User: The target is the flagellar protein FliJ from Enterococcus: MRRLEEIQTEERQLYSKEEALDSEANQVRRIKETYDQHLYEAKHFFDAICYQFHKNEQGNVYRALFDEFSQKSRQVMNELEKDEEELRRQKRKLSNQLEDIGYEKRKLLAEEENKT
The starting minibinder is: SNAEELLAKNRKFRSYQEEQIADLKAYVKKRKENDDDDDDDDIEKIIESIKEGEEAVEILEKIEELLEEIIEEEQ

Predicted structure:
Amino acid sequence: MRRLEEIQTEERQLYSKEEALDSEANQVRRIKETYDQHLYEAKHFFDAICYQFHKNEQGNVYRALFDEFSQKSRQVMNELEKDEEELRRQKRKLSNQLEDIGYEKRKLLAEEENKT
Amino acid sequence: SNAEELLAKNRKFRSYQEEQIADLKAYVKKRKENDDDDDDDDIEKIIESIKEGEEAVEILEKIEELLEEIIEEEQ
């Protein structure tokens, strides 16, 4: 059975890690949301280019460039989504660890009360 | 002209994408400082996505060049 001081130290460390995970998750979410908005605006812009030059031989060049841009941008979005999902998994694991340390702390405090 | 308006919009959009890449790089740096275990695949995949984002900016630069050529031909 661990001492109260050791349990309290571990609990503080877990809460500090939780704060870091929350900060990282917020940062990823903000980057993802901003990037998604910019991609939405890009589609309207590319539609305008495609309409302007649809009868021009260069129209095929613009279309090819837009397709490549969309593919690369989708890769960025996919990795942001994967990273956000991983941070959620880490937060669930940390939440379980905080639950376990909380039960251990209550058990120790209850045992100390009974011994007097 | 329409081409001049599209060029201005493309330049603004390129600037936004460059800012997003800078934000991604700052995020990766922060992740490495907070997480001593940097051997996981998640960091490497994010770094690879930064390269994809940089290549996307290069595509916007190519579009900008094509629009500039059209504007020159209109003059």
Where do they meet?

Model: The binder's two helices lie along a helical face of FliJ, which runs from an acidic patch around E24 and D83 to a hydrophobic stretch including F45, F53 and F69. All structures and outcomes here come from computation, not measurement.

User: Binder F13, in the first helix, rests against target H38 and A42. After F13L, is predicted binding tighter or looser?

Model: Much tighter, it seems. L13 keeps both partners and adds target F45, perhaps because leucine fits among these rings better than another ring does. This design becomes the current lead.

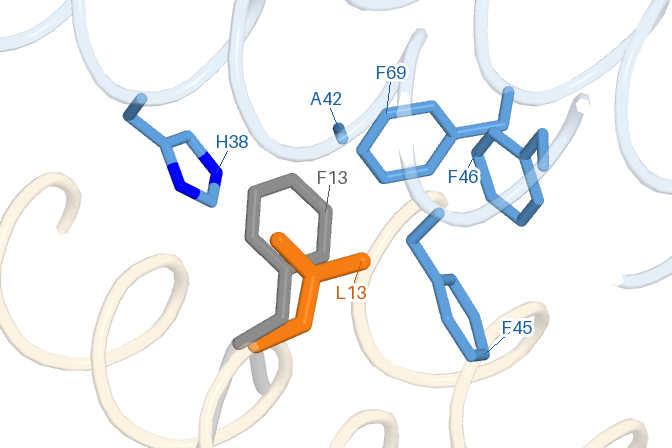
F13L near target H38, A42 and F45, with the old side chain gray, the new one orange and target residues blue. Throughout, dashed lines are the polar contacts of just the one model drawn; the description keeps to bonds found in a majority of the models.

User: Nearby, binder N10 touches target F45. What is the expected outcome of N10Y?

Model: Probably greatly diminished binding. No reliable bound arrangement emerges, so crowding by the bulky ring is only a guess.

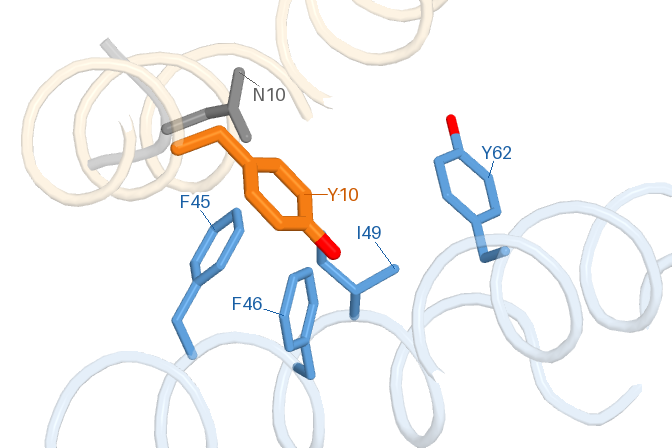
N10Y laid onto the earlier design's pose, beside target F45, F46 and I49.

User: At the first helix's start, binder N2 hydrogen-bonds to target Q52. Would N2Y bind better or worse than the current lead?

Model: Far worse, the prediction says, and the binder's placement becomes uncertain. Tyrosine may be too large to reproduce that short polar link.

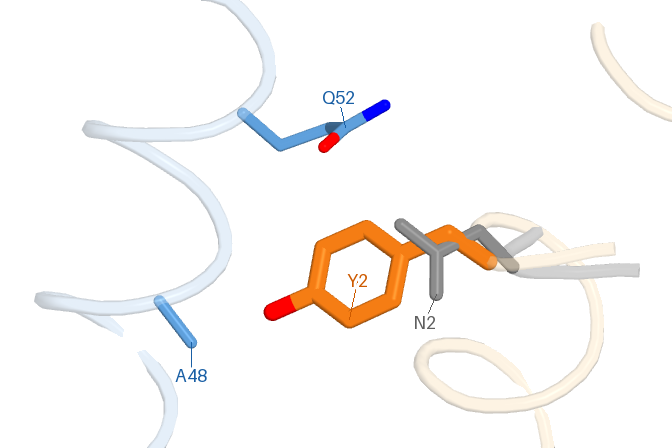
N2Y beside target A48 and Q52.

User: In the second helix, binder E55 forms a salt bridge with target K72. Is E55K expected to bind less well than the current lead?

Model: Yes, it is predicted to bind much less well, with no dependable structure. The charge reversal likely turns attraction to K72 into repulsion.

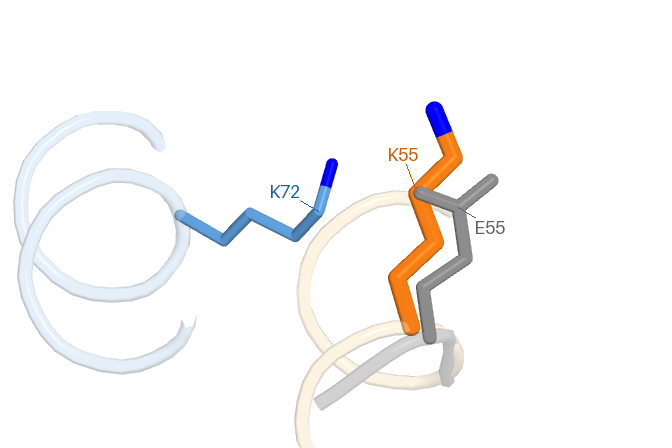
E55K beside target K72.

User: Binder I59 sits among target L65, E68, F69 and K72, while binder L66 touches target Y62. After I59L with L66I, does the binder hold more or less tightly?

Model: Much less tightly, as modelled. No trustworthy complex emerges. Both edits move a side-chain branch, which could spoil the fit, but this design cannot separate their effects.

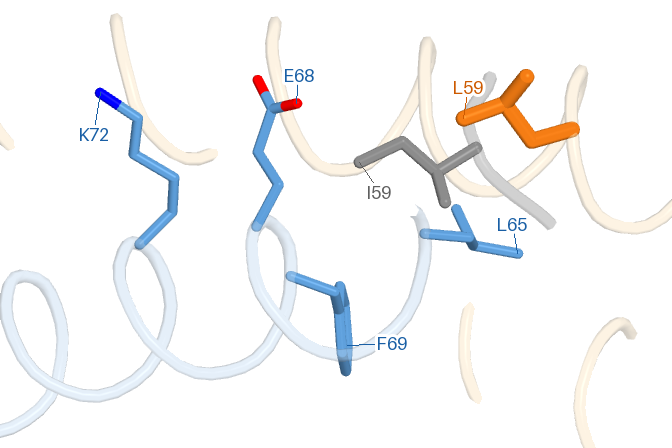
I59L among target L65, E68, F69 and K72.

User: In the first helix, binder Y27 lies against target E24, Q27, V28 and I31 and hydrogen-bonds to D83. What is expected of Y27K?

Model: Probably a large loss of binding, with the binder's position unresolved. Lysine complements the nearby acids, but presumably cannot replace the ring's broad packing.

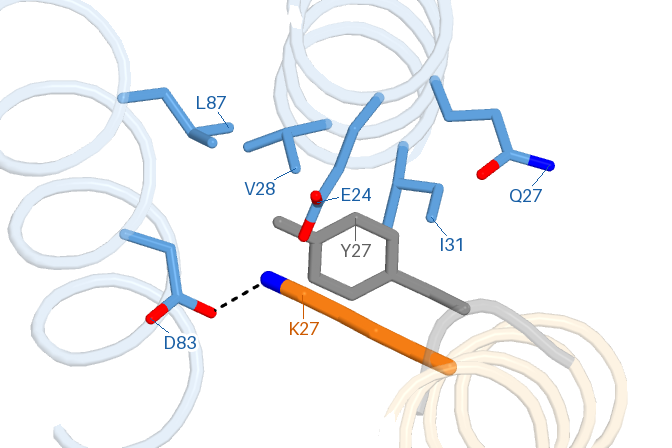
Y27K near target E24, Q27, V28, I31 and D83.

User: Late in the second helix, binder L66 touches target Y62. Would L66M bind better or worse than the current lead?

Model: Better, by prediction. M66 retains Y62 and reaches target Q58 and V61, plausibly thanks to its longer, flexible chain. The current lead now carries F13L and L66M.

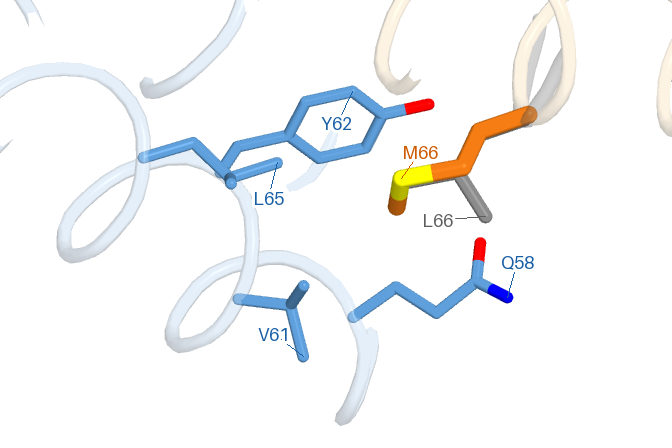
L66M beside target Q58, V61 and Y62.

User: In that same helix, I46 touches target D83 and L67 touches target F53. Is I46L with L67P expected to weaken binding?

Model: Yes, predicted binding is weaker. L46 meets target E79, L80 and D83, but P67 has no lasting partner. Proline may disturb the helix, though either edit could be responsible.

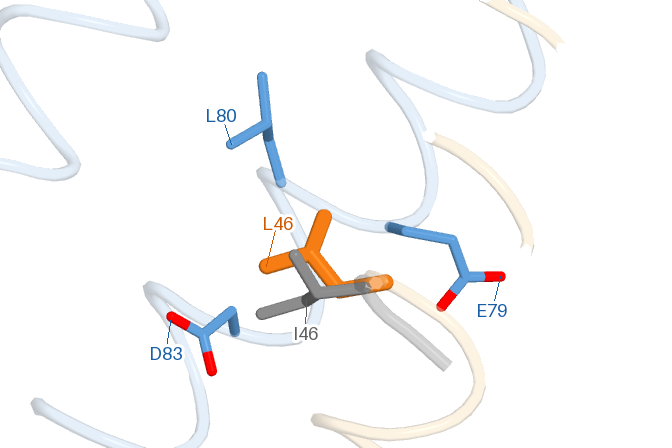
I46L beside target E79, L80 and D83.

User: After L67M alone, changing the residue against target F53, is predicted binding stronger or weaker?

Model: Weaker, the prediction suggests. M67 contacts target Y62 instead, so leucine's packing against F53 seems worth keeping.

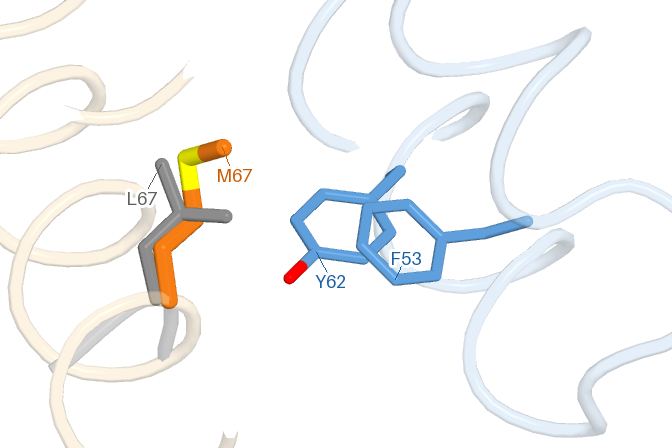
L67M near target F53 and Y62.

User: What is the expected outcome of I46T, where isoleucine leans on target D83?

Model: Probably diminished binding. T46 hydrogen-bonds to D83, but that may not repay the lost packing and threonine's poorer fit in a helix.

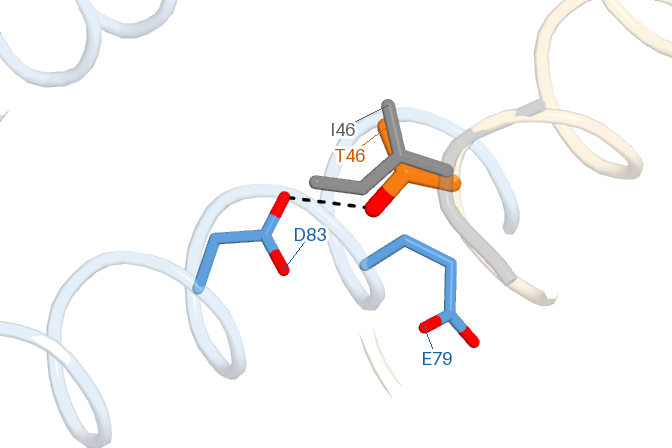
I46T beside target E79 and D83.

User: Binder N10 still touches target F45. Would N10Q bind better or worse than the current lead?

Model: Far worse, as computed. Q10 keeps F45, but binder L60 and I63 both lose target F46, suggesting that the longer side chain disturbs neighboring packing.

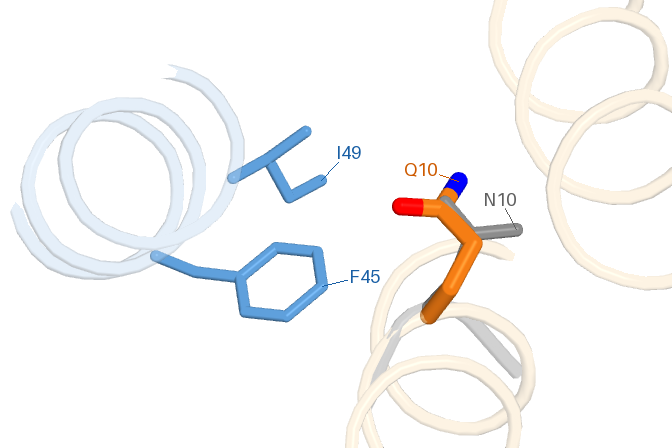
N10Q beside target F45 and I49.

User: Is N10F, at that same contact with target F45, expected to bind less well than the current lead?

Model: Yes, it is expected to bind less well. F10 reaches target F45, F46 and I49, yet binder L6 loses F45 and binder Q17 loses its hydrogen bond to target H38. Every replacement tried here is larger than asparagine, so space may be limited.

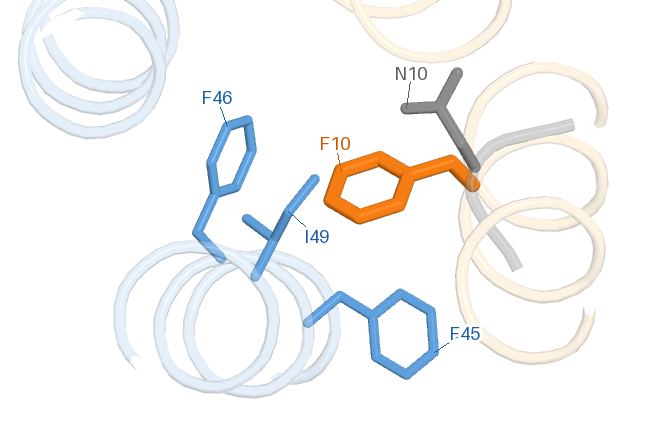
N10F beside target F45, F46 and I49.

User: On the binder, first-helix K30 hydrogen-bonds to target S23, and second-helix A56 touches target F69. After K30I with A56M, is the grip tighter or looser?

Model: Tighter, as modelled. I30 only grazes target E24 and Q27, while M56 spans target F69, K72 and S73. Methionine may fill space that alanine leaves empty, but neither edit can be credited alone. Both join the current lead.

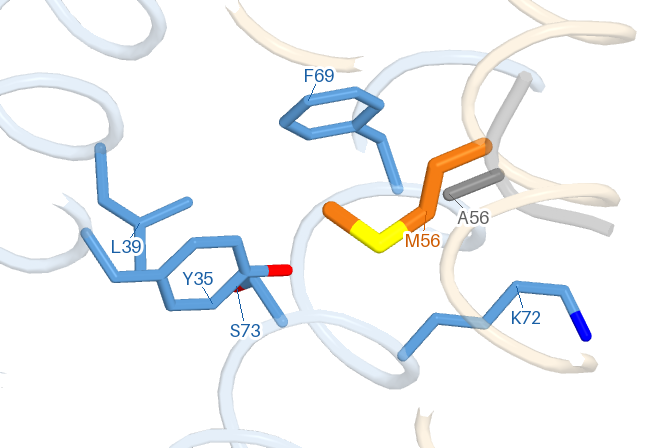
A56M near target F69, K72 and S73.

User: Midway along the second helix, binder E52 makes a salt bridge with target K72. What is expected of E52N?

Model: Probably unchanged binding. N52 hydrogen-bonds to target Q75, which may offset the lost bridge. The current lead keeps E52.

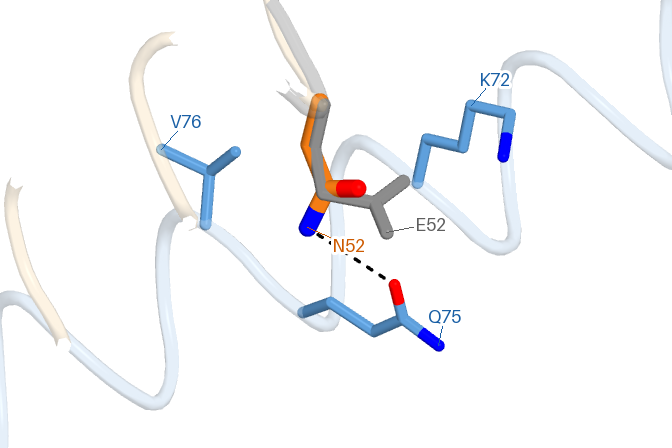
E52N near target K72, Q75 and V76.

User: Binder I63 nestles against target F45, F46 and L65. Would I63L bind better or worse than the current lead?

Model: Neither; the prediction is about the same. L63 keeps those partners and adds target I49 and Y62, while binder N2 loses packing against target Q52. This hydrophobic patch apparently accepts either shape, and I63 stays.

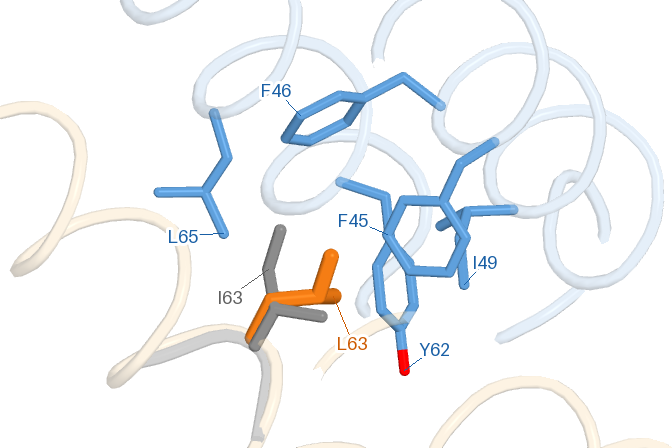
I63L among target F45, F46, I49, Y62 and L65.

User: Next door, binder K62 lies against target L65. Would K62F be expected to weaken binding?

Model: Yes, predicted binding is far weaker. F62 loses L65 and merely brushes target Y62. Along the binder's first helix, K12 gains a salt bridge to target E41 and Q20 loses a hydrogen bond to target T34, suggesting that the whole binder sits differently.

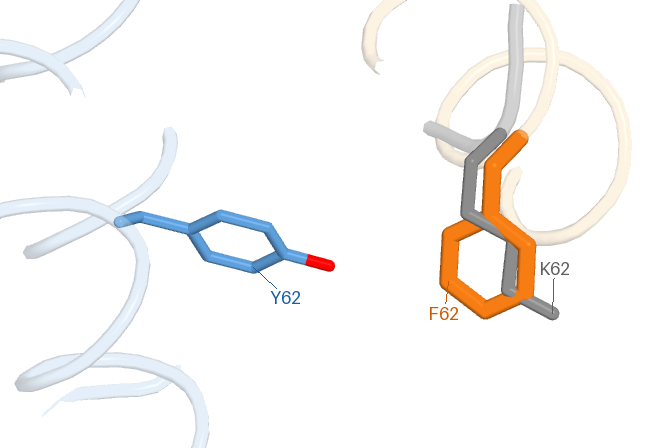
K62F near target Y62, with the old binder laid onto the new pose.

User: Binder N2 touches and hydrogen-bonds to target Q52. After N2D, is modelled binding stronger or weaker?

Model: Apparently neither; predicted binding looks unchanged. D2 preserves both interactions, so, given the tyrosine result, a short polar side chain seems to matter more than charge. N2 stays.

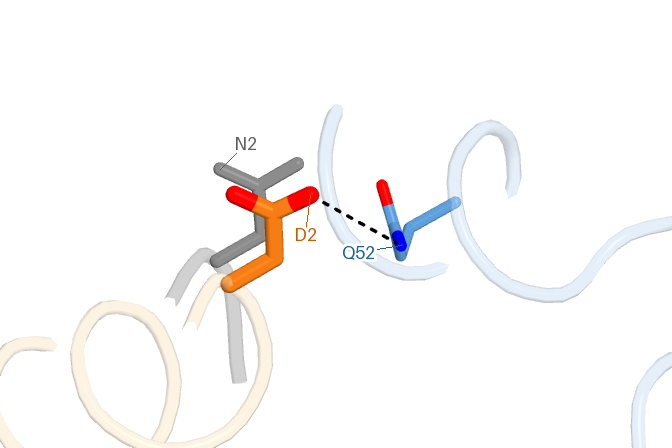
N2D beside target Q52.

User: Binder I59 contacts target L65, E68, F69 and K72. What is the expected outcome of I59L alone?

Model: Probably greatly diminished binding. L59 retains only L65, suggesting that isoleucine's branch near the backbone suits this spot. This edit could account for the earlier loss alongside L66I, whose own effect remains unknown.

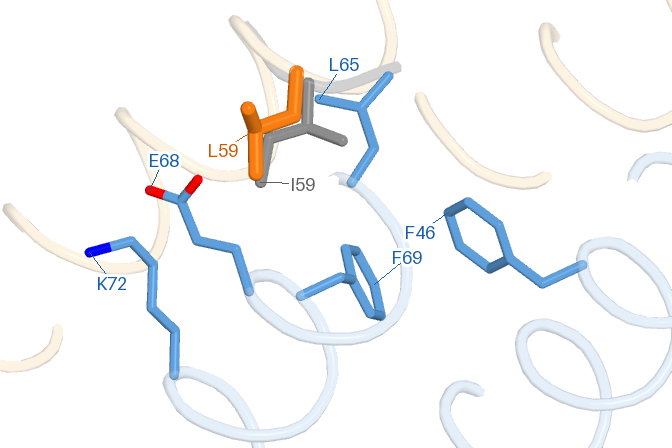
I59L near target F46, L65, E68, F69 and K72.

User: Which design comes out best overall?

Model: The one carrying F13L, K30I, A56M and L66M. Its interface is modelled with confidence, and it is predicted to bind far better than the start.
Its sequence is: SNAEELLAKNRKLRSYQEEQIADLKAYVKIRKENDDDDDDDDIEKIIESIKEGEEMVEILEKIEEMLEEIIEEEQ

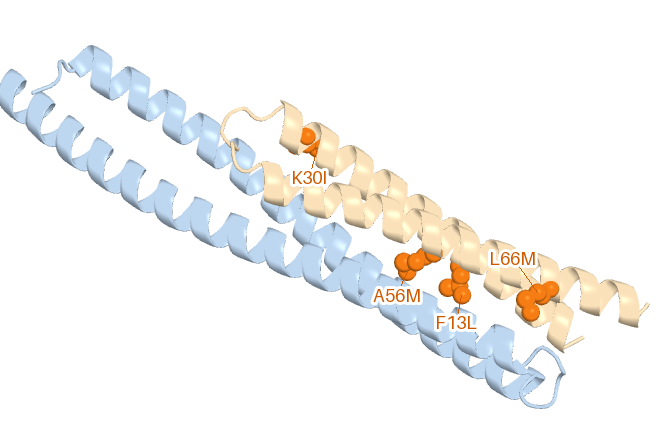
The whole final complex, with the target pale blue, the binder pale orange and side chains that differ from the start as orange spheres.

User: What does this target want from a binder?

Model: The predictions favor well-fitted aliphatic side chains along the target's hydrophobic stretch: leucine at binder position 13 against H38, A42 and F45, isoleucine at 59 against L65 and F69, isoleucine or leucine at 63, methionine at 66 beside V61 and Y62, and leucine at 67 against F53. Methionine at 56 and isoleucine at 30 are supported only as a pair.

Elsewhere on the binder, they favor tyrosine at 27 and isoleucine at 46 by the acidic patch, glutamate at 55 facing target K72, lysine at 62, asparagine at 10, and a short hydrogen-bonding residue at 2.

They disfavor enlarging position 10, placing rings at 2 or 62, putting lysine at 27 or 55, and moving the branch at 59. Proline at 67 is suspect too. New contacts alone do not ensure better predicted binding, especially when existing ones are lost.